The target was a CGNR zinc finger domain-containing protein from Actinomycetota.

Target sequence: MLVQAFVNTLDVEDDADSLQRSSDLSAWLAAAGLGAADAALDAADLTAAVALRETLRAALRRHHDPADDVLTLNGPPLRLGFDGDGRPFVLGDGEGKGAGAGLARLLDIVVTAAAEGTWERLKVCPEQRCQWAFYDASRNRSGTWCSMAVCGSRVKMRAYRARQASTSA

Starting nanobody, numbered sequentially along the chain: EVQLVESGGGLVQAGGSLRLSCAASGSISRVIVMGWYRQAPGKQRVVVASILGGSYIFYSNSVKGRFTISRDNAKNTVYLQMNSLKPEDTAVYYCWLFENLNEQYWGQGTQVTVSS

Predicted structure:
């Protein structure tokens, strides 16, 4: 899922962010089909993209850690467009300049996934040091970890070590 | 440092097929994107196909339905199966890798020439 790939441009565990310069954002958007590779993006474009990414990460955390408050994105206004078949879609306020169109396309994907009932399957790993986005393909939407082999085992090993330390003490 | 080694280019008649390979070696951090760009004579380098985040695949409109990108994670290798080749697919094809430390790496390119 493209939104998953976007959220995962930050690797929380490695403290590694692929989107540190506006040229990094340009390369990522082009690879996703959301912009031209040579687009001249600026610091405001990068700031908007990073803000969107972390808002989406926070929203995905709410799938397993709900809250009462509204989570909002501080950014340029979005508009509603209608395609040639009359289907609604999300538009950015930028007239094809900067990253606005590409970011609006990501939001349109989010809204569509929510309307189709698949948004709930996109999650972030509840392990605080991980927070990797993953798609829960399980039958009952009950998947918890981005990977049992990595994060599930890490939590189990931590619990095992804690029991051993208590027993030895 | 990452090195990308491309193979599989060459001359083929229109309607033919080629399979490009790109093996990544070196100290590879987590891969954010692997993919293929191409540059036709006198034109800008453009994206052909990419794999983002391990599972999302993008194809440019000019190659959809004809080209297939795939990845072997154990070998850090990306492939491009090119079917139903047309003369307008003639270009230098570049392997590209973007990792989570914001480093981008390019192969040296492999020529694909499609004759009518």
């Amino acid at each position: 899922m493209l939104v998953q790939a976007f959220v995962n441009t930050l690797d929380v565990e490695d403290d590694a962010d692929s989107l540190q310069r506006s040229s990094d954002l340009s390369a990522w958007l082009a690879a996703a089909g959301l912009g031209a590779a040579d687009a001249a993006l600026d610091a405001a474009d990068l700031t908007a993209a990073v803000a969107l990414r972390e808002t989406l990460r926070a929203a995905l955390r709410r799938h397993h850690d709900p809250a009462d408050d509204v989570l909002t994105l501080n950014g340029p206004p979005l508009r509603l467009g209608f395609d040639g078949d009359g289907r609604p879609f999300v538009l950015g306020d930028g007239e094809g300049k900067g990253a606005g169109a590409g970011l609006a396309r990501l939001l349109d994907i989010v809204v569509t996934a929510a309307a189709e009932g698949t948004w709930e399957r996109l999650k972030v790993c509840p392990e605080q040091r991980c927070q990797w986005a993953f798609y829960d393909a399980s039958r009952n939407r009950s998947g918890t970890w981005c990977s049992m082999a990595v994060c599930g085992s890490r939590v189990k090993m931590r619990a095992y070590r804690a029991r051993q330390a208590s027993t030895s003490a | 440092e990452v090195q990308l080694v491309e193979s599989g280019g060459g001359l083929v008649q229109a309607g033919g097929s080629l399979r490009l390979s790109c093996a990544a070696s070196g100290s590879i951090s987590r891969v954010i994107v692997m993919g293929w760009y191409r540059q036709a004579p006198g034109k800008q380098r453009v994206v052909v196909a990419s794999i983002l985040g391990g599972s999302y695949i993008f194809y440019s409109n000019s190659v959809k339905g004809r080209f297939t990108i795939s990845r072997d994670n154990a070998k850090n290798t990306v492939y491009l199966q090119m079917n139903s080749l047309k003369p307008e697919d003639t270009a230098v094809y570049y392997c590209w890798l973007f990792e989570n430390l914001n480093e981008q790496y390019w192969g040296q390119g492999t020529q694909v020439t499609v004759s009518s």

All structures and binding effects described here were computed, and experiments would be needed to confirm them.

## Mutant 1: position 50

Substituting S to T at position 50, in CDR2, was predicted to reduce affinity greatly relative to the parent sequence. The binder's S50 had rested against target A31, a helix residue, and hydrogen-bonded to its backbone. With threonine, no reliable complex could be modelled. The hydroxyl remained, so the added methyl group may have crowded a closely fitted site.

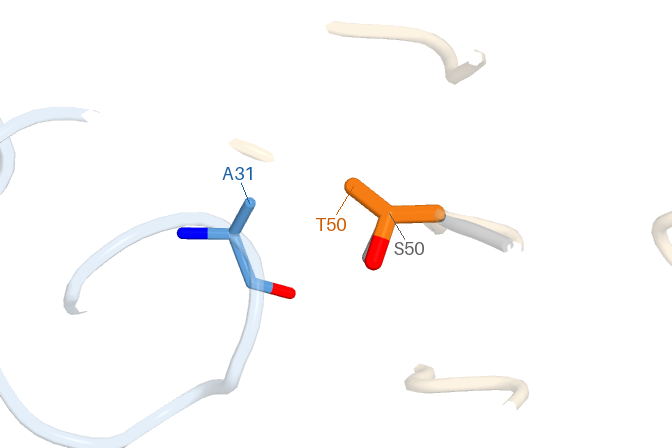
S to T at position 50 beside target A31, with the mutant laid onto the parent's pose (old side chain gray, new one orange, target residues blue). Only one of the repeated predictions is pictured each time, with dashes for its possible hydrogen bonds; the text counts only contacts that most of the models share.

## Mutant 2: position 99

With E to K at position 99, in CDR3, the modelled complex was less stable than that of the parent sequence. Both side chains only grazed target S18, so the contacts did not explain the cost of reversing the charge.

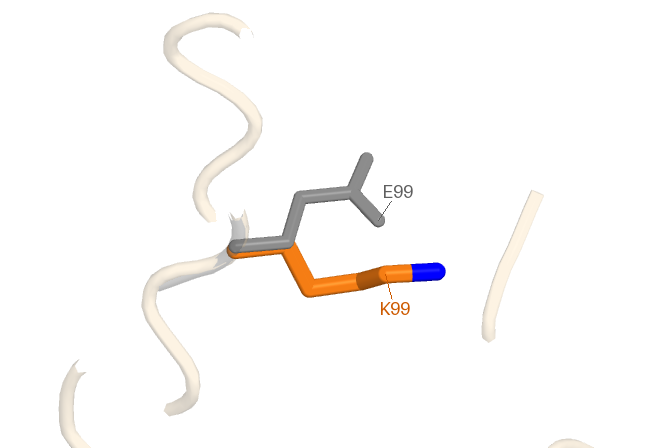
E to K at position 99, with no target residue near enough to be drawn.

## Mutant 3: positions 30 and 99

Predicted affinity after R to F at position 30 and E to Y at position 99 stood far below that of the parent sequence. The binder's R30, in CDR1, had formed a salt bridge with target D11 and lain against target W132, whereas E99 had hardly met the target. The mutant found no dependable binding mode. Phenylalanine cannot form a salt bridge, but this pair could not show which substitution was responsible.

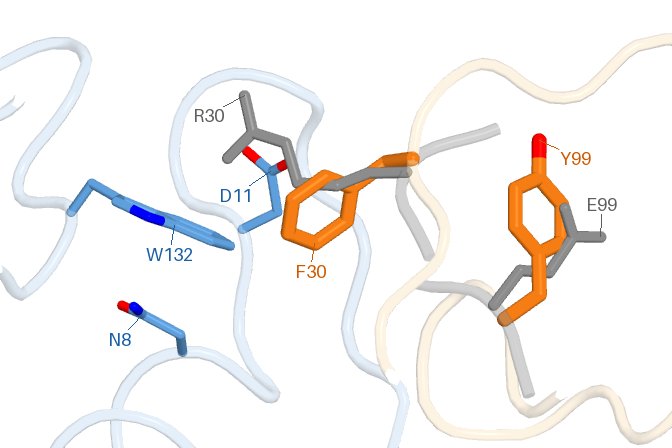
R to F at position 30 and E to Y at position 99, laid onto the parent's pose near target N8, D11 and W132.

## Mutant 4: position 32

The mutant with I to L at position 32, in CDR1, was predicted to bind much more weakly than the parent sequence. The binder's I32 had packed against target T9, but leucine left the placement of the binder uncertain. The two residues have the same size and branch at different carbons, suggesting that shape mattered here beyond hydrophobicity.

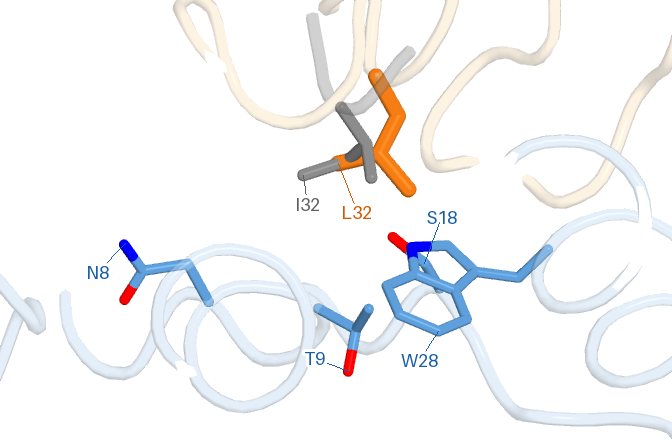
I to L at position 32, with target N8, T9, S18 and W28.

## Mutant 5: positions 50 and 56

Together, S to T at position 50 and Y to A at position 56 were predicted to lower affinity sharply from that of the parent sequence. In CDR2, S50 had bonded to the backbone of target A31, and the Y56 ring had covered target M1 and L2. No credible complex emerged. Alanine would offer little of that nonpolar surface, but threonine alone had already caused a large loss, leaving the effect at position 56 unknown.

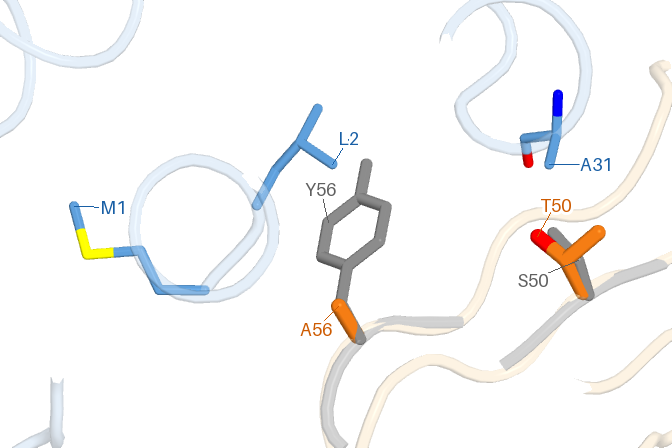
S to T at position 50 and Y to A at position 56, laid onto the parent's pose with target M1, L2 and A31.

## Mutant 6: position 58

Once the binder acquired F to V at position 58, in CDR2, the computed complex was less stable than with the parent sequence. The ring had spanned target A32 and G33, where a helix gives way to a loop. Valine kept the contact with A32 but lost G33. Such small residues leave a shallow surface, which a flat ring probably covered better than a short, branched side chain.

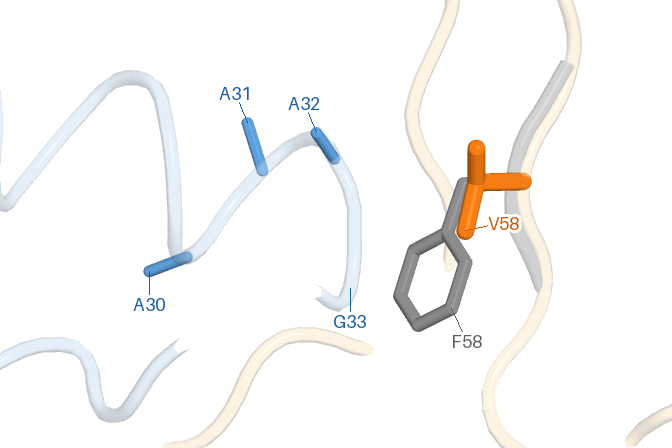
F to V at position 58, with target A30, A31, A32 and G33.

## Mutant 7: position 98

After F to N at position 98, in CDR3, expected affinity lay below that of the parent sequence. The binder's F98 had packed against target S18 and D24, whereas asparagine made no lasting contact. Although those neighbours were polar, the site seemed to need the reach and bulk of the ring more than a hydrogen-bonding amide.

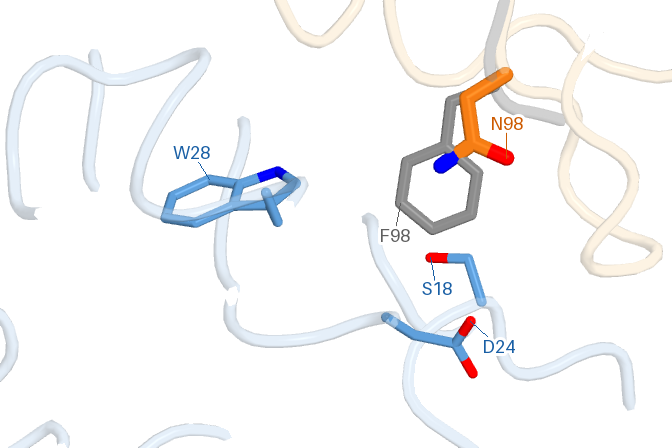
F to N at position 98, with target S18, D24 and W28.

## Mutant 8: position 30

The mutant carrying R to Y at position 30 was modelled as a far weaker binder than the parent sequence. The binder's R30 had engaged both target D11 and W132, and with tyrosine no orientation could be assigned with confidence. Tyrosine can pack on tryptophan and donate a hydrogen bond, but it probably could not replace a flexible, positively charged side chain beside the aspartate.

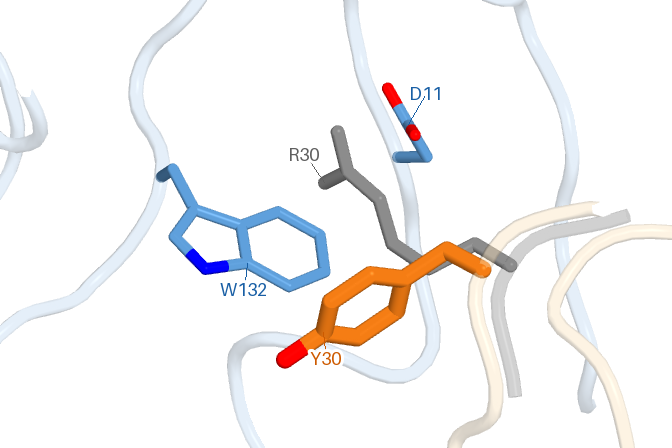
R to Y at position 30, with target D11 and W132.

## Mutant 9: positions 52 and 55

Combining L to P at position 52 with S to F at position 55, both in CDR2, was predicted to weaken binding greatly relative to the parent sequence. The binder's L52 had nestled against target W28, A31 and A32, while S55 had only brushed target Q4. The mutant had no well-defined binding mode. Proline could have removed hydrophobic packing and bent the backbone, or phenylalanine could have crowded its surroundings, and the two effects were not separated.

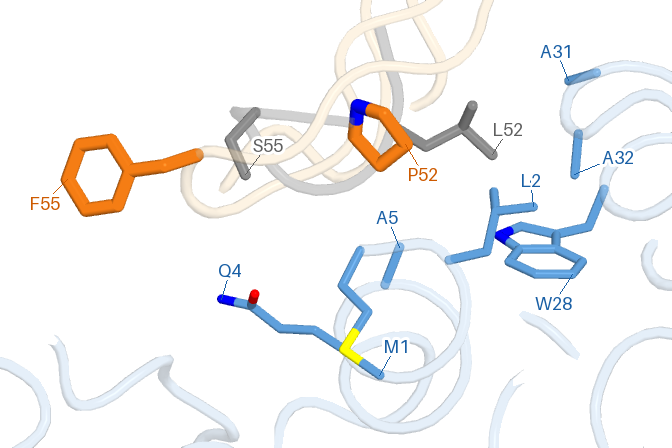
L to P at position 52 and S to F at position 55, with target M1, L2, Q4, A5, W28, A31 and A32.

## Mutant 10: positions 100 and 102

With N to R at position 100 and N to D at position 102, both in CDR3, the predicted complex was much less stable than that of the parent sequence. The binder's N100 had hydrogen-bonded to target D11 and touched A16, and N102 had rested on target S18. No trustworthy arrangement was found for the mutant. Arginine may have been hard to accommodate, or aspartate may have been repelled by nearby target D24, but neither was tested alone.

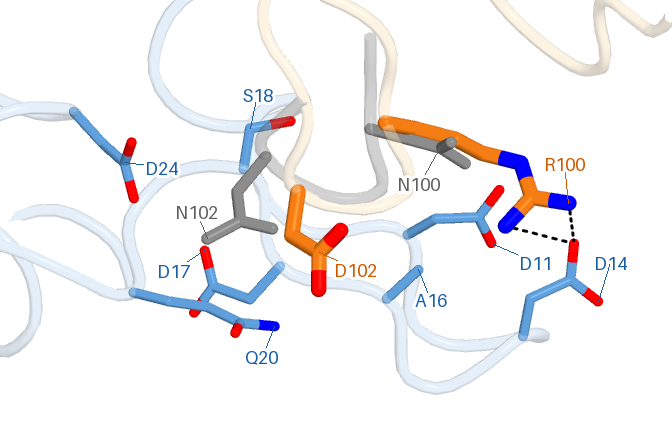
N to R at position 100 and N to D at position 102, with target D11, D14, A16, D17, S18, Q20 and D24.

## Mutant 11: position 55

Computed affinity after S to E at position 55 stood above that of the parent sequence. Serine had scarcely reached target Q4, whereas glutamate formed a hydrogen bond with it. The longer side chain plausibly brought an acceptor within range of the glutamine amide. This mutant became the parent sequence.

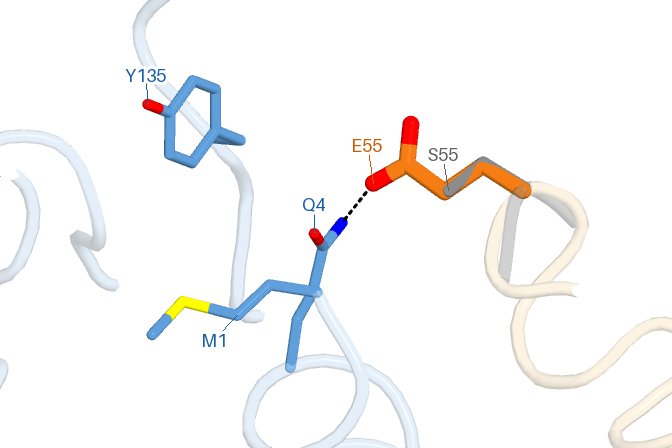
S to E at position 55, with target M1, Q4 and Y135.

## Mutant 12: position 102

The mutant with N to S at position 102 was predicted to bind more tightly than the parent sequence. In that parent, N102 had touched target S18 and hydrogen-bonded to target D24. Serine kept both interactions, packed against target Q20, and hydrogen-bonded to the backbone of target S18. It also bonded to target R21 through both its side chain and its backbone.

Elsewhere, the binder's F98 gained contact with target W28 and its N100 gained a backbone hydrogen bond with target S18, although E55 lost its bond to target Q4. The smaller residue may have let CDR3 settle closer to the target loop. The substitution was retained alongside E55.

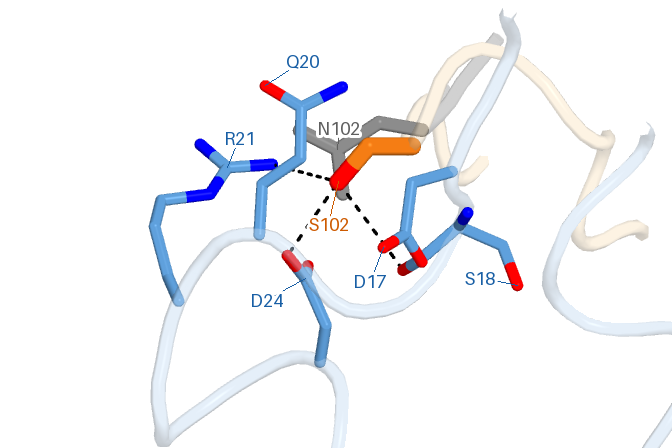
N to S at position 102, with target D17, S18, Q20, R21 and D24.

## Mutant 13: position 52

Substituting L to Y at position 52 was predicted to cut affinity severely compared with the parent sequence. Leucine had fitted against target W28, A31 and A32, but tyrosine yielded no convincing complex. This nonpolar patch apparently suited a medium aliphatic side chain and had little room for a rigid ring with a hydroxyl tip.

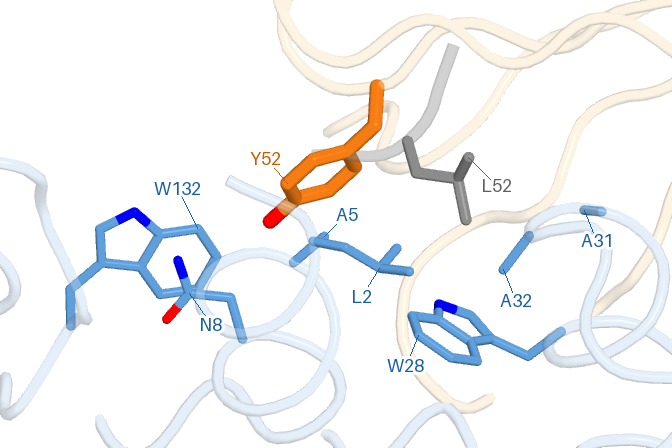
L to Y at position 52, laid onto the parent's pose with target L2, A5, N8, W28, A31, A32 and W132.

## Mutant 14: positions 32 and 58

When the binder took on I to Y at position 32 and F to W at position 58, the modelled complex was far less stable than with the parent sequence. The binder's I32 had contacted target T9, and its F58 had covered target A32 and G33. The mutant could not be placed reliably. Both substitutions added bulk at positions already sensitive to change, so either could have disturbed the fit.

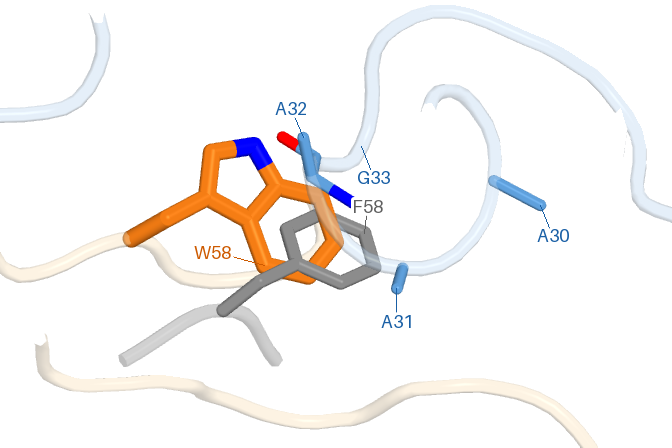
F to W at position 58, with target A30, A31, A32 and G33.

## Mutant 15: position 30

Expected affinity after R to F at position 30 fell far below that of the parent sequence. Arginine had again paired with target D11 and packed on W132, while phenylalanine left the binding mode unresolved. This substitution was thus damaging even without the change at position 99 that accompanied it in mutant 3. As with tyrosine, a neutral ring seemed a poor replacement for the long cation.

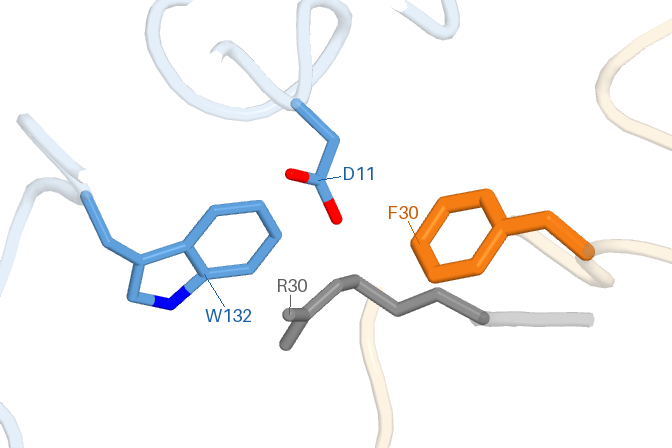
R to F at position 30, with target D11 and W132.

## Mutant 16: positions 99 and 100

The mutant with E to G at position 99 and N to M at position 100 was predicted to bind more strongly than the parent sequence. Glycine, like glutamate, only skimmed target S18. In this parent, N100 had touched target A16 and formed backbone hydrogen bonds with target D17 and S18. Methionine kept the A16 contact and the S18 bond, lost the D17 bond, and extended to pack against target D11 and W132.

Meanwhile, the binder's I32 moved from target T9 to S18, and its S102 lost the hydrogen bonds to target D24 and the S18 backbone. Methionine may have supplied useful packing, and glycine may have freed the loop to adjust, but neither could be credited alone. Both were kept.

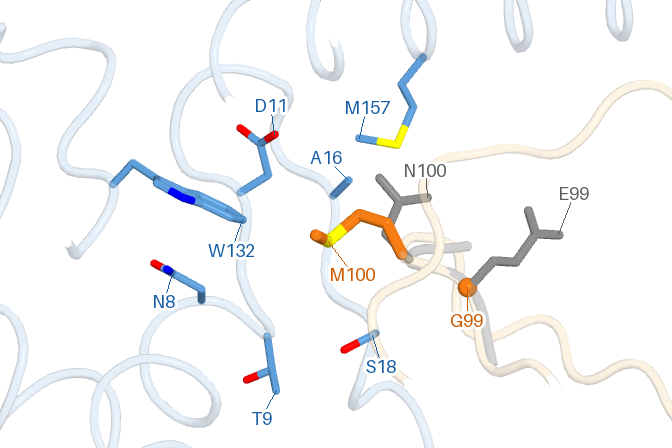
E to G at position 99 and N to M at position 100, with the old binder laid onto the new pose beside target N8, T9, D11, A16, S18, W132 and M157.

## What the predictions favored

The best design was mutant 16, which carried E55, G99, M100 and S102. It was predicted to bind far better than the starting nanobody, with a confidently modelled interface.

Final sequence: EVQLVESGGGLVQAGGSLRLSCAASGSISRVIVMGWYRQAPGKQRVVVASILGGEYIFYSNSVKGRFTISRDNAKNTVYLQMNSLKPEDTAVYYCWLFGMLSEQYWGQGTQVTVSS

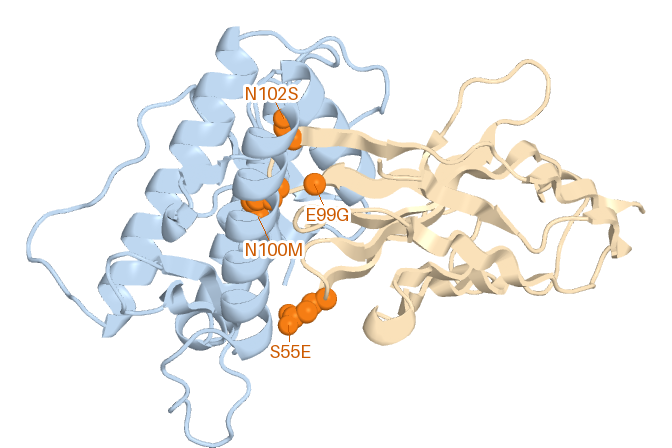
The whole final complex, with the target pale blue, the binder pale orange and side chains that differ from the start as orange spheres.

The predictions favored close complementarity to the target stretch from A27 to G33. The binder met it with a small hydroxyl residue at position 50, a medium aliphatic one at 52 and a flat ring at 58. The binder's W96 on target A27 and A31, and its Y56 on target M1 and L2, also persisted, though neither was varied alone.

Around target residues A16 to D24, the models favored a ring at binder position 98, a small polar serine at 102 and backbone hydrogen bonds from CDR3. They also favored glycine at 99 together with a flexible, nonpolar methionine at 100 that reached target W132. Isoleucine remained preferred at binder position 32, arginine at 30 and glutamate at 55. However, the final model retained neither the R30 salt bridge nor the E55 hydrogen bond, so those interactions may not fully explain the preferences. R30 still packed against target W132.

The substitutions to avoid, by these predictions, were aromatic residues at binder position 30, added bulk at 50 or 52, loss of the ring at 58 or 98, and lysine at 99. Even conservative changes, serine to threonine at 50 and isoleucine to leucine at 32, carried large predicted costs.